User: How can a nanobody grip a site that mixes an exposed strand edge, hydrophobic helix surfaces and scattered charges? The target is a HIT domain-containing protein from Leptospira.

Target: MRHCEEEKKLKGYLYIEPRSHWTSYRDWTQDSFSDFGKALEFATKWIYKNHAPIKVYTVTVSEMVPHMHFHLIPRYSDDLKGIDYIRLALQGKLPEQNYILDL

Starting nanobody: QVQLQESGGGLVQAGGSLRLSCAASGTIFSNLGRGWYRQAPGKERELVAGISSSGRTEYADSVKGRFTISRDNAKNTVYLQMNSLKPEDTAVYYCAVIAIVGRFWVRPYPYWGQGTQVTVSS

The predicted pose of the binder on its target:
């Protein structure tokens, strides 16, 4: 019953997650924090180079899925407060002009 | 643009083997790797295996020694060879574009395609 091939995708939206199952920063090693910095640098620079957003938000909540994960949310318009933009982006409900169908 | 097509799932007896395929069309992700995720009913989607653009591979502990990820650059296709399958491997398997950066995966969000169902009977 699922129809997912036509679902809209916000261009440049990336996801960073640990390869191990971590639920808290307490579980991270110093090397893991260093690697996260490298991942964030790679992802952020890639988004700006390829999609030129106004800015990129980094968001983690991880309440529904306790496995830690980080959303990198590119912003392409300034007609919403940042928190409202983030909420709509997480829900897949931004206005259509902010979405594309492919990655 | 780029689309990913998963295939190769099916029903197999415990101890058996399957090979999943992830074909990419388009050009934008030629410098990125691919990864496989799986989700069993009622469980969280989990990382299974990844292969970087340079061919470096990584595996979840639960599948090391049994699963092998590989790529055919001419076909822009990534494969997951699954051997010694167990009922616990039953899940929908999803392909995604990824980058491997140390202990982290970077991938596009939000989306999972339809995936390919793998069912392992005892």
């Amino acid at each position: 019953m699922r129809h997912c091939e036509e679902e809209k995708k916000l261009k440049g939206y990336l996801y960073i997650e640990p390869r191990s199952h971590w639920t808290s920063y307490r579980d991270w090693t110093q090397d893991s924090f260093s690697d996260f910095g490298k991942a964030l640098e790679f992802a952020t620079k890639w988004i700006y180079k390829n999609h030129a957003p106004i800015k990129v938000y980094t968001v983690t909540v991880s309440e529904m899925v306790p496995h830690m994960h980080f959303h990198l949310i590119p912003r392409y318009s300034d007609d919403l407060k940042g928190i409202d933009y983030i909420r709509l982006a997480l829900q897949g409900k931004l206005p259509e002009q902010n979405y594309i169908l492919d990655l | 643009q780029v689309q990913l097509q998963e295939s190769g799932g099916g029903l197999v007896q415990a101890g058996g083997s399957l090979r999943l395929s992830c074909a990419a069309s388009g050009t934008i992700f030629s410098n990125l790797g691919r990864g496989w995720y799986r989700q069993a009913p009622g469980k969280e989607r989990e990382l299974v295996a990844g292969i970087s653009s340079s061919g470096r591979t990584e595996y979840a502990d639960s599948v090391k020694g049994r699963f092998t990820i590989s790529r055919d650059n001419a076909k822009n296709t990534v494969y997951l060879q699954m051997n010694s399958l167990k009922p616990e491997d039953t899940a929908v398997y999803y392909c995604a574009v990824i980058a491997i950066v140390g202990r982290f995966w970077v991938r596009p969000y939000p989306y999972w395609g339809q995936g390919t169902q793998v069912t392992v009977s005892s």

Advisor: It has to satisfy backbone hydrogen bonds and cover oily surface without stranding a charge. All structures and outcomes here are computed predictions, not observations. Numbering runs sequentially along each chain rather than by an antibody scheme, and each variant is compared with the incumbent, the best design so far.

User: Can F29→R + P110→L be regarded as beneficial for engaging the target?

Advisor: No, the pair is predicted to be inconsequential, so the starting design stays. In CDR1, F29 rests against target W46, whereas arginine only grazes W46 and N50. In CDR3, leucine touches target K9, as proline does.

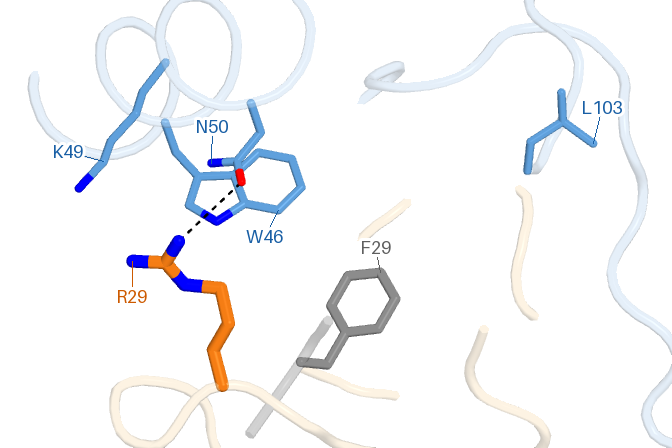
F29→R near target W46 and N50, with the old side chain gray, the new one orange and target residues blue. Here and below, any dashes link polar atoms that lie close in one sampled model; the text follows the consensus of the predictions, so the two can differ.

User: What verdict would you give Y109→L?

Advisor: Unfavourable; predicted binding goes down. This CDR3 position keeps its backbone hydrogen bond to target Y13 and its packing against Y13 and Y15, but leucine no longer reaches target H71, which may matter in this background.

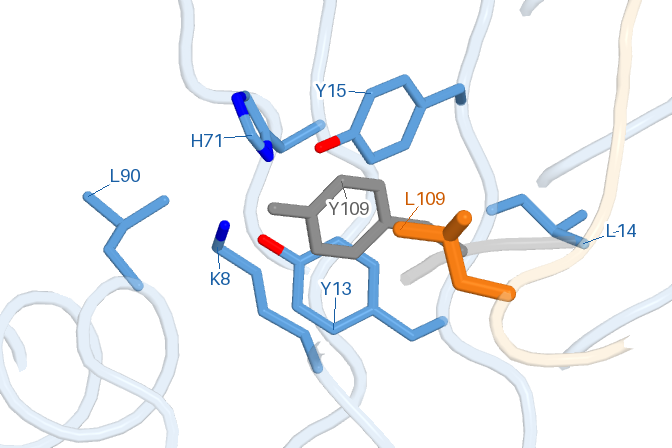
Y109→L beside target Y13, Y15 and H71.

User: Is V97→E likely to hurt the interaction?

Advisor: No, the modelled interaction stays about the same. Neither side chain, at the base of CDR3, makes lasting contact with the target.

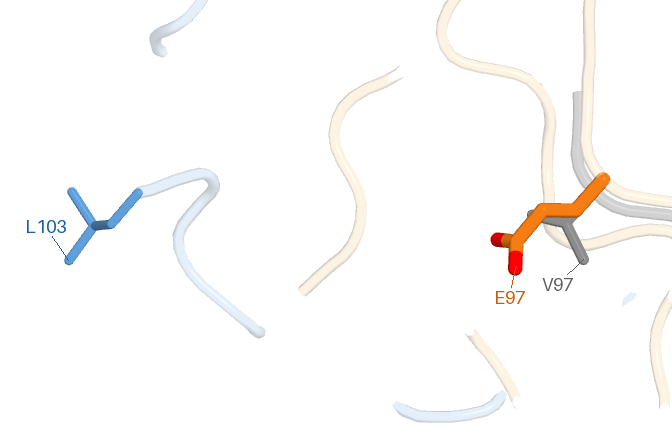
V97→E with target L103.

User: Is the interaction likely to be reinforced by P110→G?

Advisor: Yes, reinforcement is predicted, and this variant becomes the incumbent. Proline's packing against target K9 gives way to a backbone hydrogen bond, perhaps because glycine frees the loop to adjust. Binder R103 also settles against target D31.

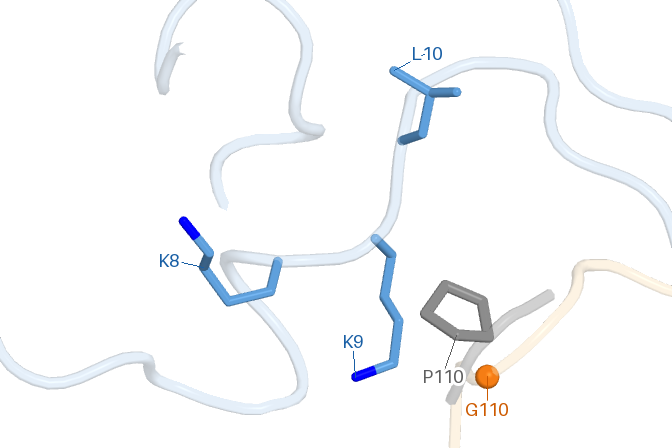
P110→G near target K8, K9 and L10.

User: Can I28→V + G110→N be considered beneficial?

Advisor: No, the computed effect is negligible. In CDR1, valine brushes target L103, where isoleucine has no stable contact. Asparagine loses the hydrogen bond to target K9, though new packing elsewhere, including binder V101 against target F42, may compensate.

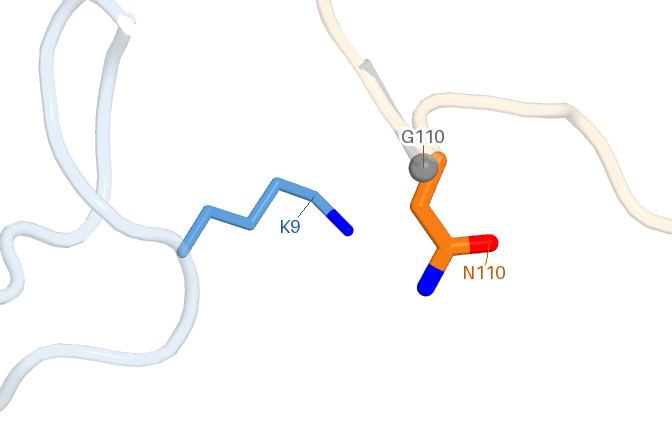
G110→N beside target K9.

User: What is the verdict on I28→R?

Advisor: Neutral; predicted binding is flat. Arginine only skims target L103. Binder V101 gains contact with target F42, while binder F29 leaves target W46.

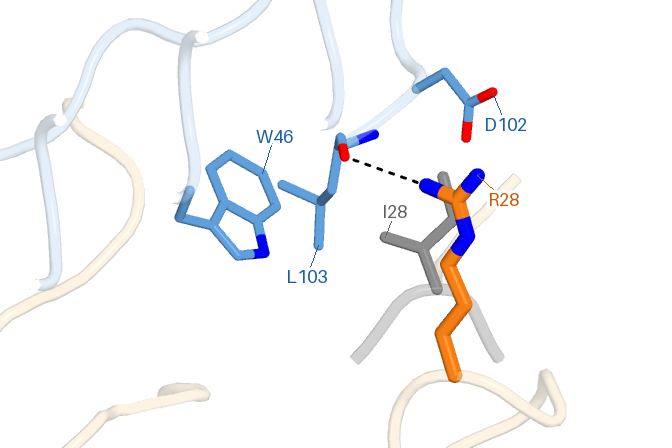
I28→R near target W46, D102 and L103.

User: Is S53→G + Y109→G likely to do harm?

Advisor: Yes, it is predicted to hurt binding. Position 53, in CDR2, has no regular partner either way. Glycine at 109 keeps the backbone bond to target Y13 but gives up packing on target Y13, Y15 and H71. That makes it the likelier culprit, though the changes are not separated.

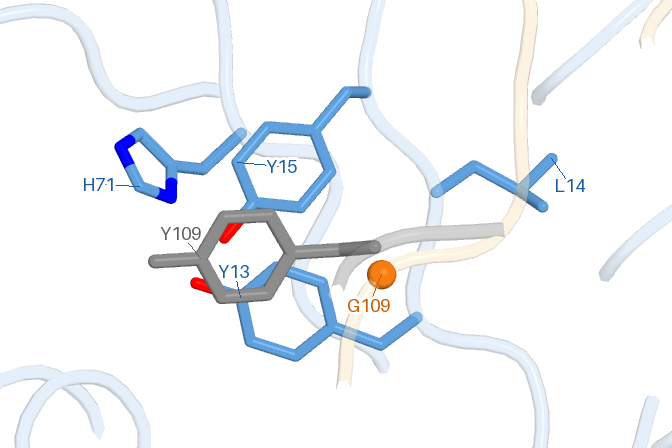
Y109→G beside target Y13, Y15 and H71.

User: Would A99→P + Y109→W reinforce the interaction?

Advisor: No, the modelled interaction is severely undermined. Position 99, in CDR3, still meets target F42, and tryptophan retains target Y13 and Y15 but not H71. The nanobody shifts, and its framework Y37 loses a hydrogen bond to target E17. Proline's rigidity, tryptophan's bulk or both could be responsible.

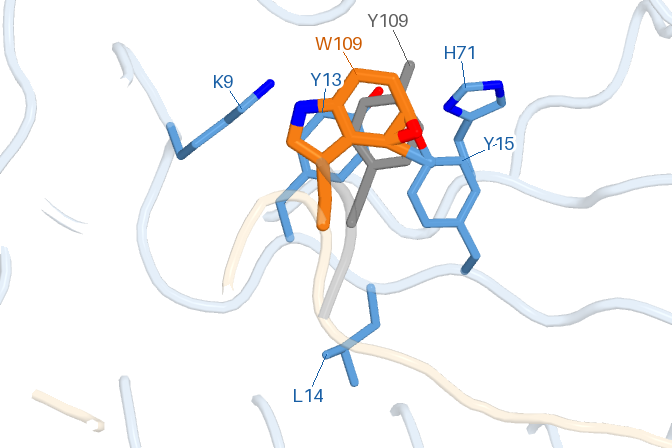
Y109→W beside target Y13, Y15 and H71.

User: Does R103→Q + Y109→L count as beneficial?

Advisor: No, it is predicted to be detrimental. In CDR3, R103 forms salt bridges with target D31 and D35, which neutral glutamine replaces with hydrogen bonds to target S32 and D35. Leucine loses the backbone bond to target Y13, and the binder moves. Since Y109→L alone also does worse, the cost of removing the charge is uncertain.

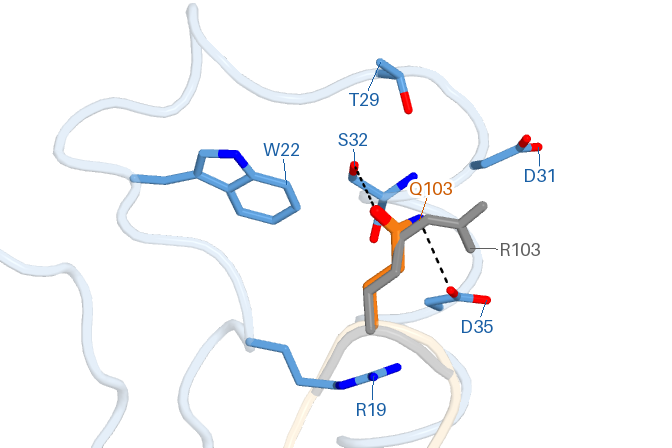
R103→Q among target D31, S32 and D35.

User: How would you judge L32→F + S53→R?

Advisor: Favourable; predicted binding goes up, and both changes join the incumbent. In CDR1, L32 has no consistent contact, whereas phenylalanine reaches target L14, F42 and W46. Covering this hydrophobic patch is the plausible gain, since position 53 still finds no steady partner, but neither change is tested alone.

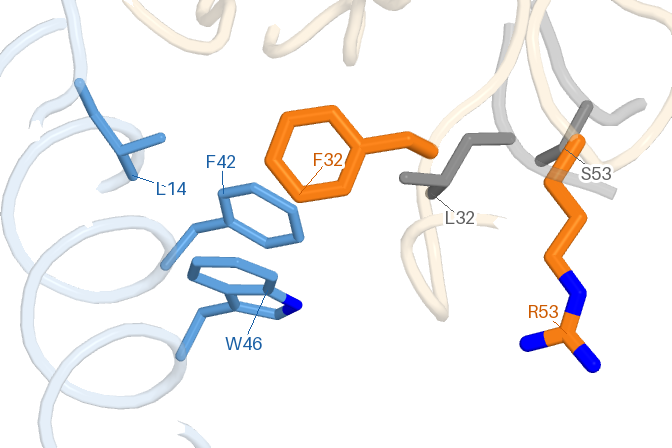
L32→F + S53→R with target L14, F42 and W46.

User: Is Y59→I likely to weaken the interaction?

Advisor: No, it is expected to stay much the same. Neither residue at this CDR2 position holds a contact with the target.

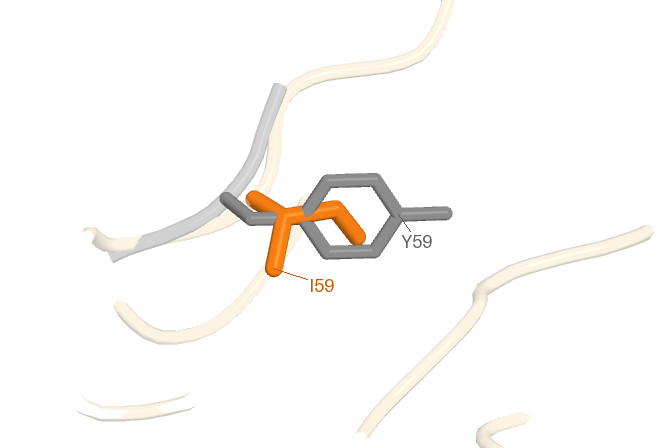
Y59→I, with no target residue near enough to draw.

User: Is F104→I + V106→W likely to strengthen it?

Advisor: No, predicted binding falls sharply. In CDR3, F104 sits among target I16, P18, W28 and F36. Isoleucine loses target I16, E17 and S32 while gaining A39. Tryptophan keeps valine's partners, target L14, I16 and F42, and adds A39, A43 and W46, but the binder is displaced. Its extra contacts may reflect crowding rather than fit, though either change could do the damage.

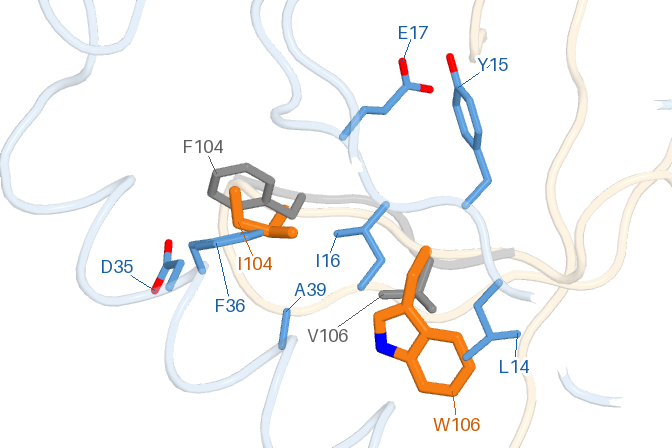
F104→I + V106→W among target L14, I16, F36 and A39.

User: Can Y109→A be regarded as beneficial?

Advisor: Yes, a benefit is predicted, and this variant is the new incumbent. Alanine keeps the backbone bond and packing with target Y13 and trades target Y15 for K9. In the preceding incumbent, tyrosine already lacks its contact with target H71, so the ring may have become dispensable. The contacts do not fully explain the gain.

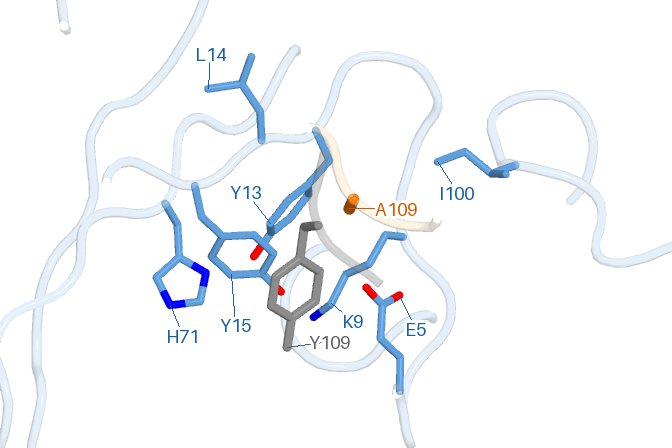
Y109→A beside target K9, Y13 and Y15.

User: What verdict does E58→D + A109→L get?

Advisor: Neutral; computed binding is level, so the incumbent stays. In CDR2, aspartate preserves the salt bridge to target R19. Leucine leaves target K9 and adds E5, E6 and Y15, while binder R107 loses its salt bridge to target E17. Leucine's earlier penalty is not evident, suggesting that the surrounding sequence matters.

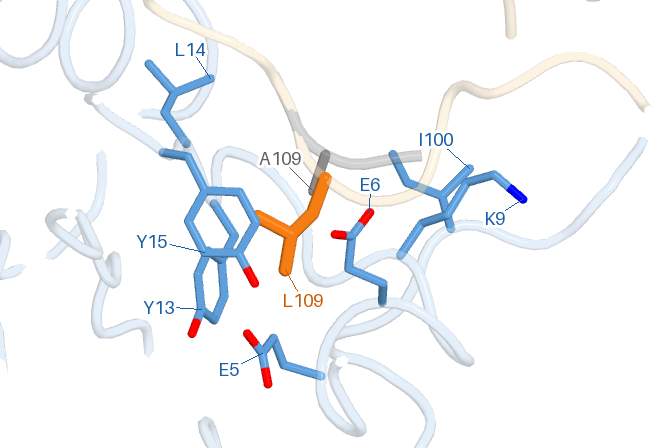
A109→L near target E5, E6, Y13 and Y15.

User: Would E58→V hurt the interaction?

Advisor: No, it is predicted to hold steady. Valine still lies against target R19 but cannot form the salt bridge, which suggests that this charge pair contributes little.

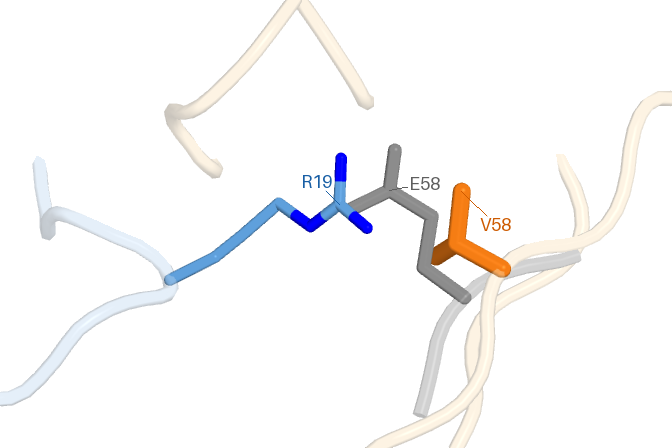
E58→V beside target R19.

User: Is the interaction likely to be reinforced by Y59→Q + R107→E?

Advisor: No, it is expected to be undermined. Position 59 loses only a glancing touch on target R19. In CDR3, R107 forms salt bridges with target E5 and E17. Glutamate keeps the backbone bond to target Y15 but puts negative charge beside E17, which also loses its hydrogen bond from binder Y37. Charge reversal is the probable cause, given the earlier tolerance at 59.

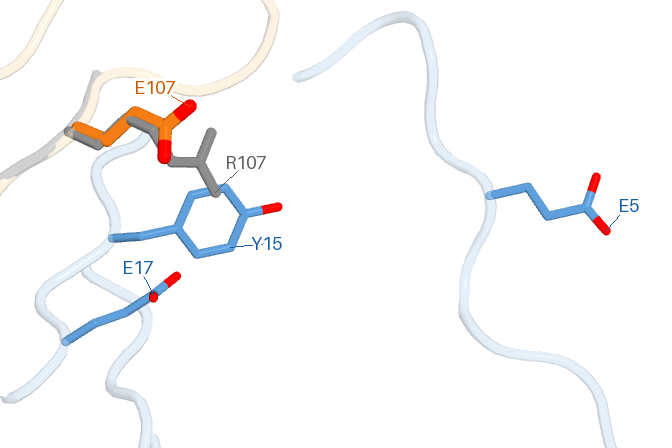
R107→E among target E5, Y15 and E17.

User: Can F29→Y + V106→Y be called beneficial?

Advisor: No, it is predicted to be strongly detrimental. Tyrosine at 29 keeps target W46 and adds N50. At 106, it keeps target L14 and F42 and exchanges A39 for I16, while framework contacts with target E17 and V65 disappear. Bulk at 106 is again suspect, though never tested alone.

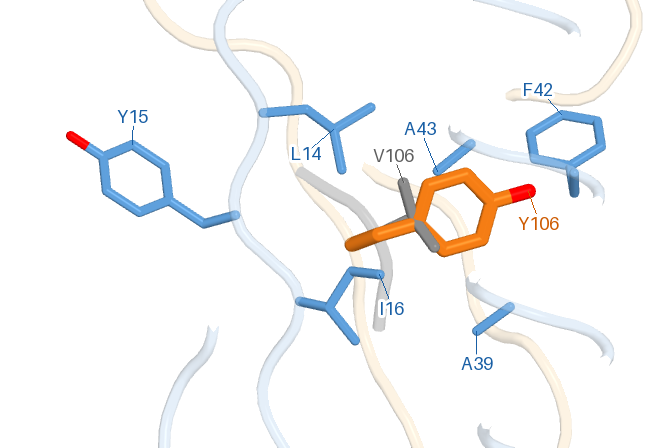
V106→Y among target L14, I16, A39 and F42.

User: Which design comes out best overall?

Advisor: The one carrying L32→F + S53→R + Y109→A + P110→G, which is predicted to bind far better than the start, with a confidently modelled interface.

Final nanobody: QVQLQESGGGLVQAGGSLRLSCAASGTIFSNFGRGWYRQAPGKERELVAGISRSGRTEYADSVKGRFTISRDNAKNTVYLQMNSLKPEDTAVYYCAVIAIVGRFWVRPAGYWGQGTQVTVSS

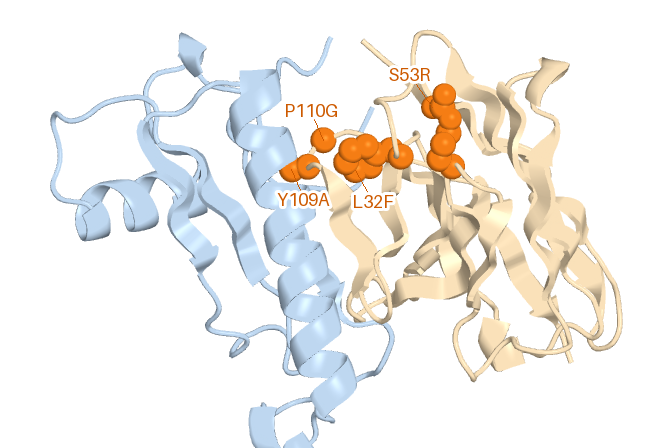
The whole final complex, with the target pale blue, the binder pale orange and side chains that differ from the start as orange spheres.

User: What does this target want from a binder?

Advisor: The predictions favour a CDR3 that runs along the target's strand, with binder positions 103, 105, 107 and 109 pairing backbone to backbone with target R19, E17, Y15 and Y13. Binder R107 suits target E5 and E17, and binder R103 complements target D31 and D35. Binder F104 and a compact V106 fill the hydrophobic centre, while an aromatic residue at binder 32 covers target F42 and W46. Alanine at 109 and glycine at 110 suit the loop's end, although the preference at 109 appears to depend on context.

Binder positions 28, 58, 59 and 97 look tolerant. The predictions argue against large aromatics at 106, negative charge at 107, and glycine or tryptophan at 109, and they suggest caution with proline at 99 or replacing F104. Each of those warnings rests on paired changes.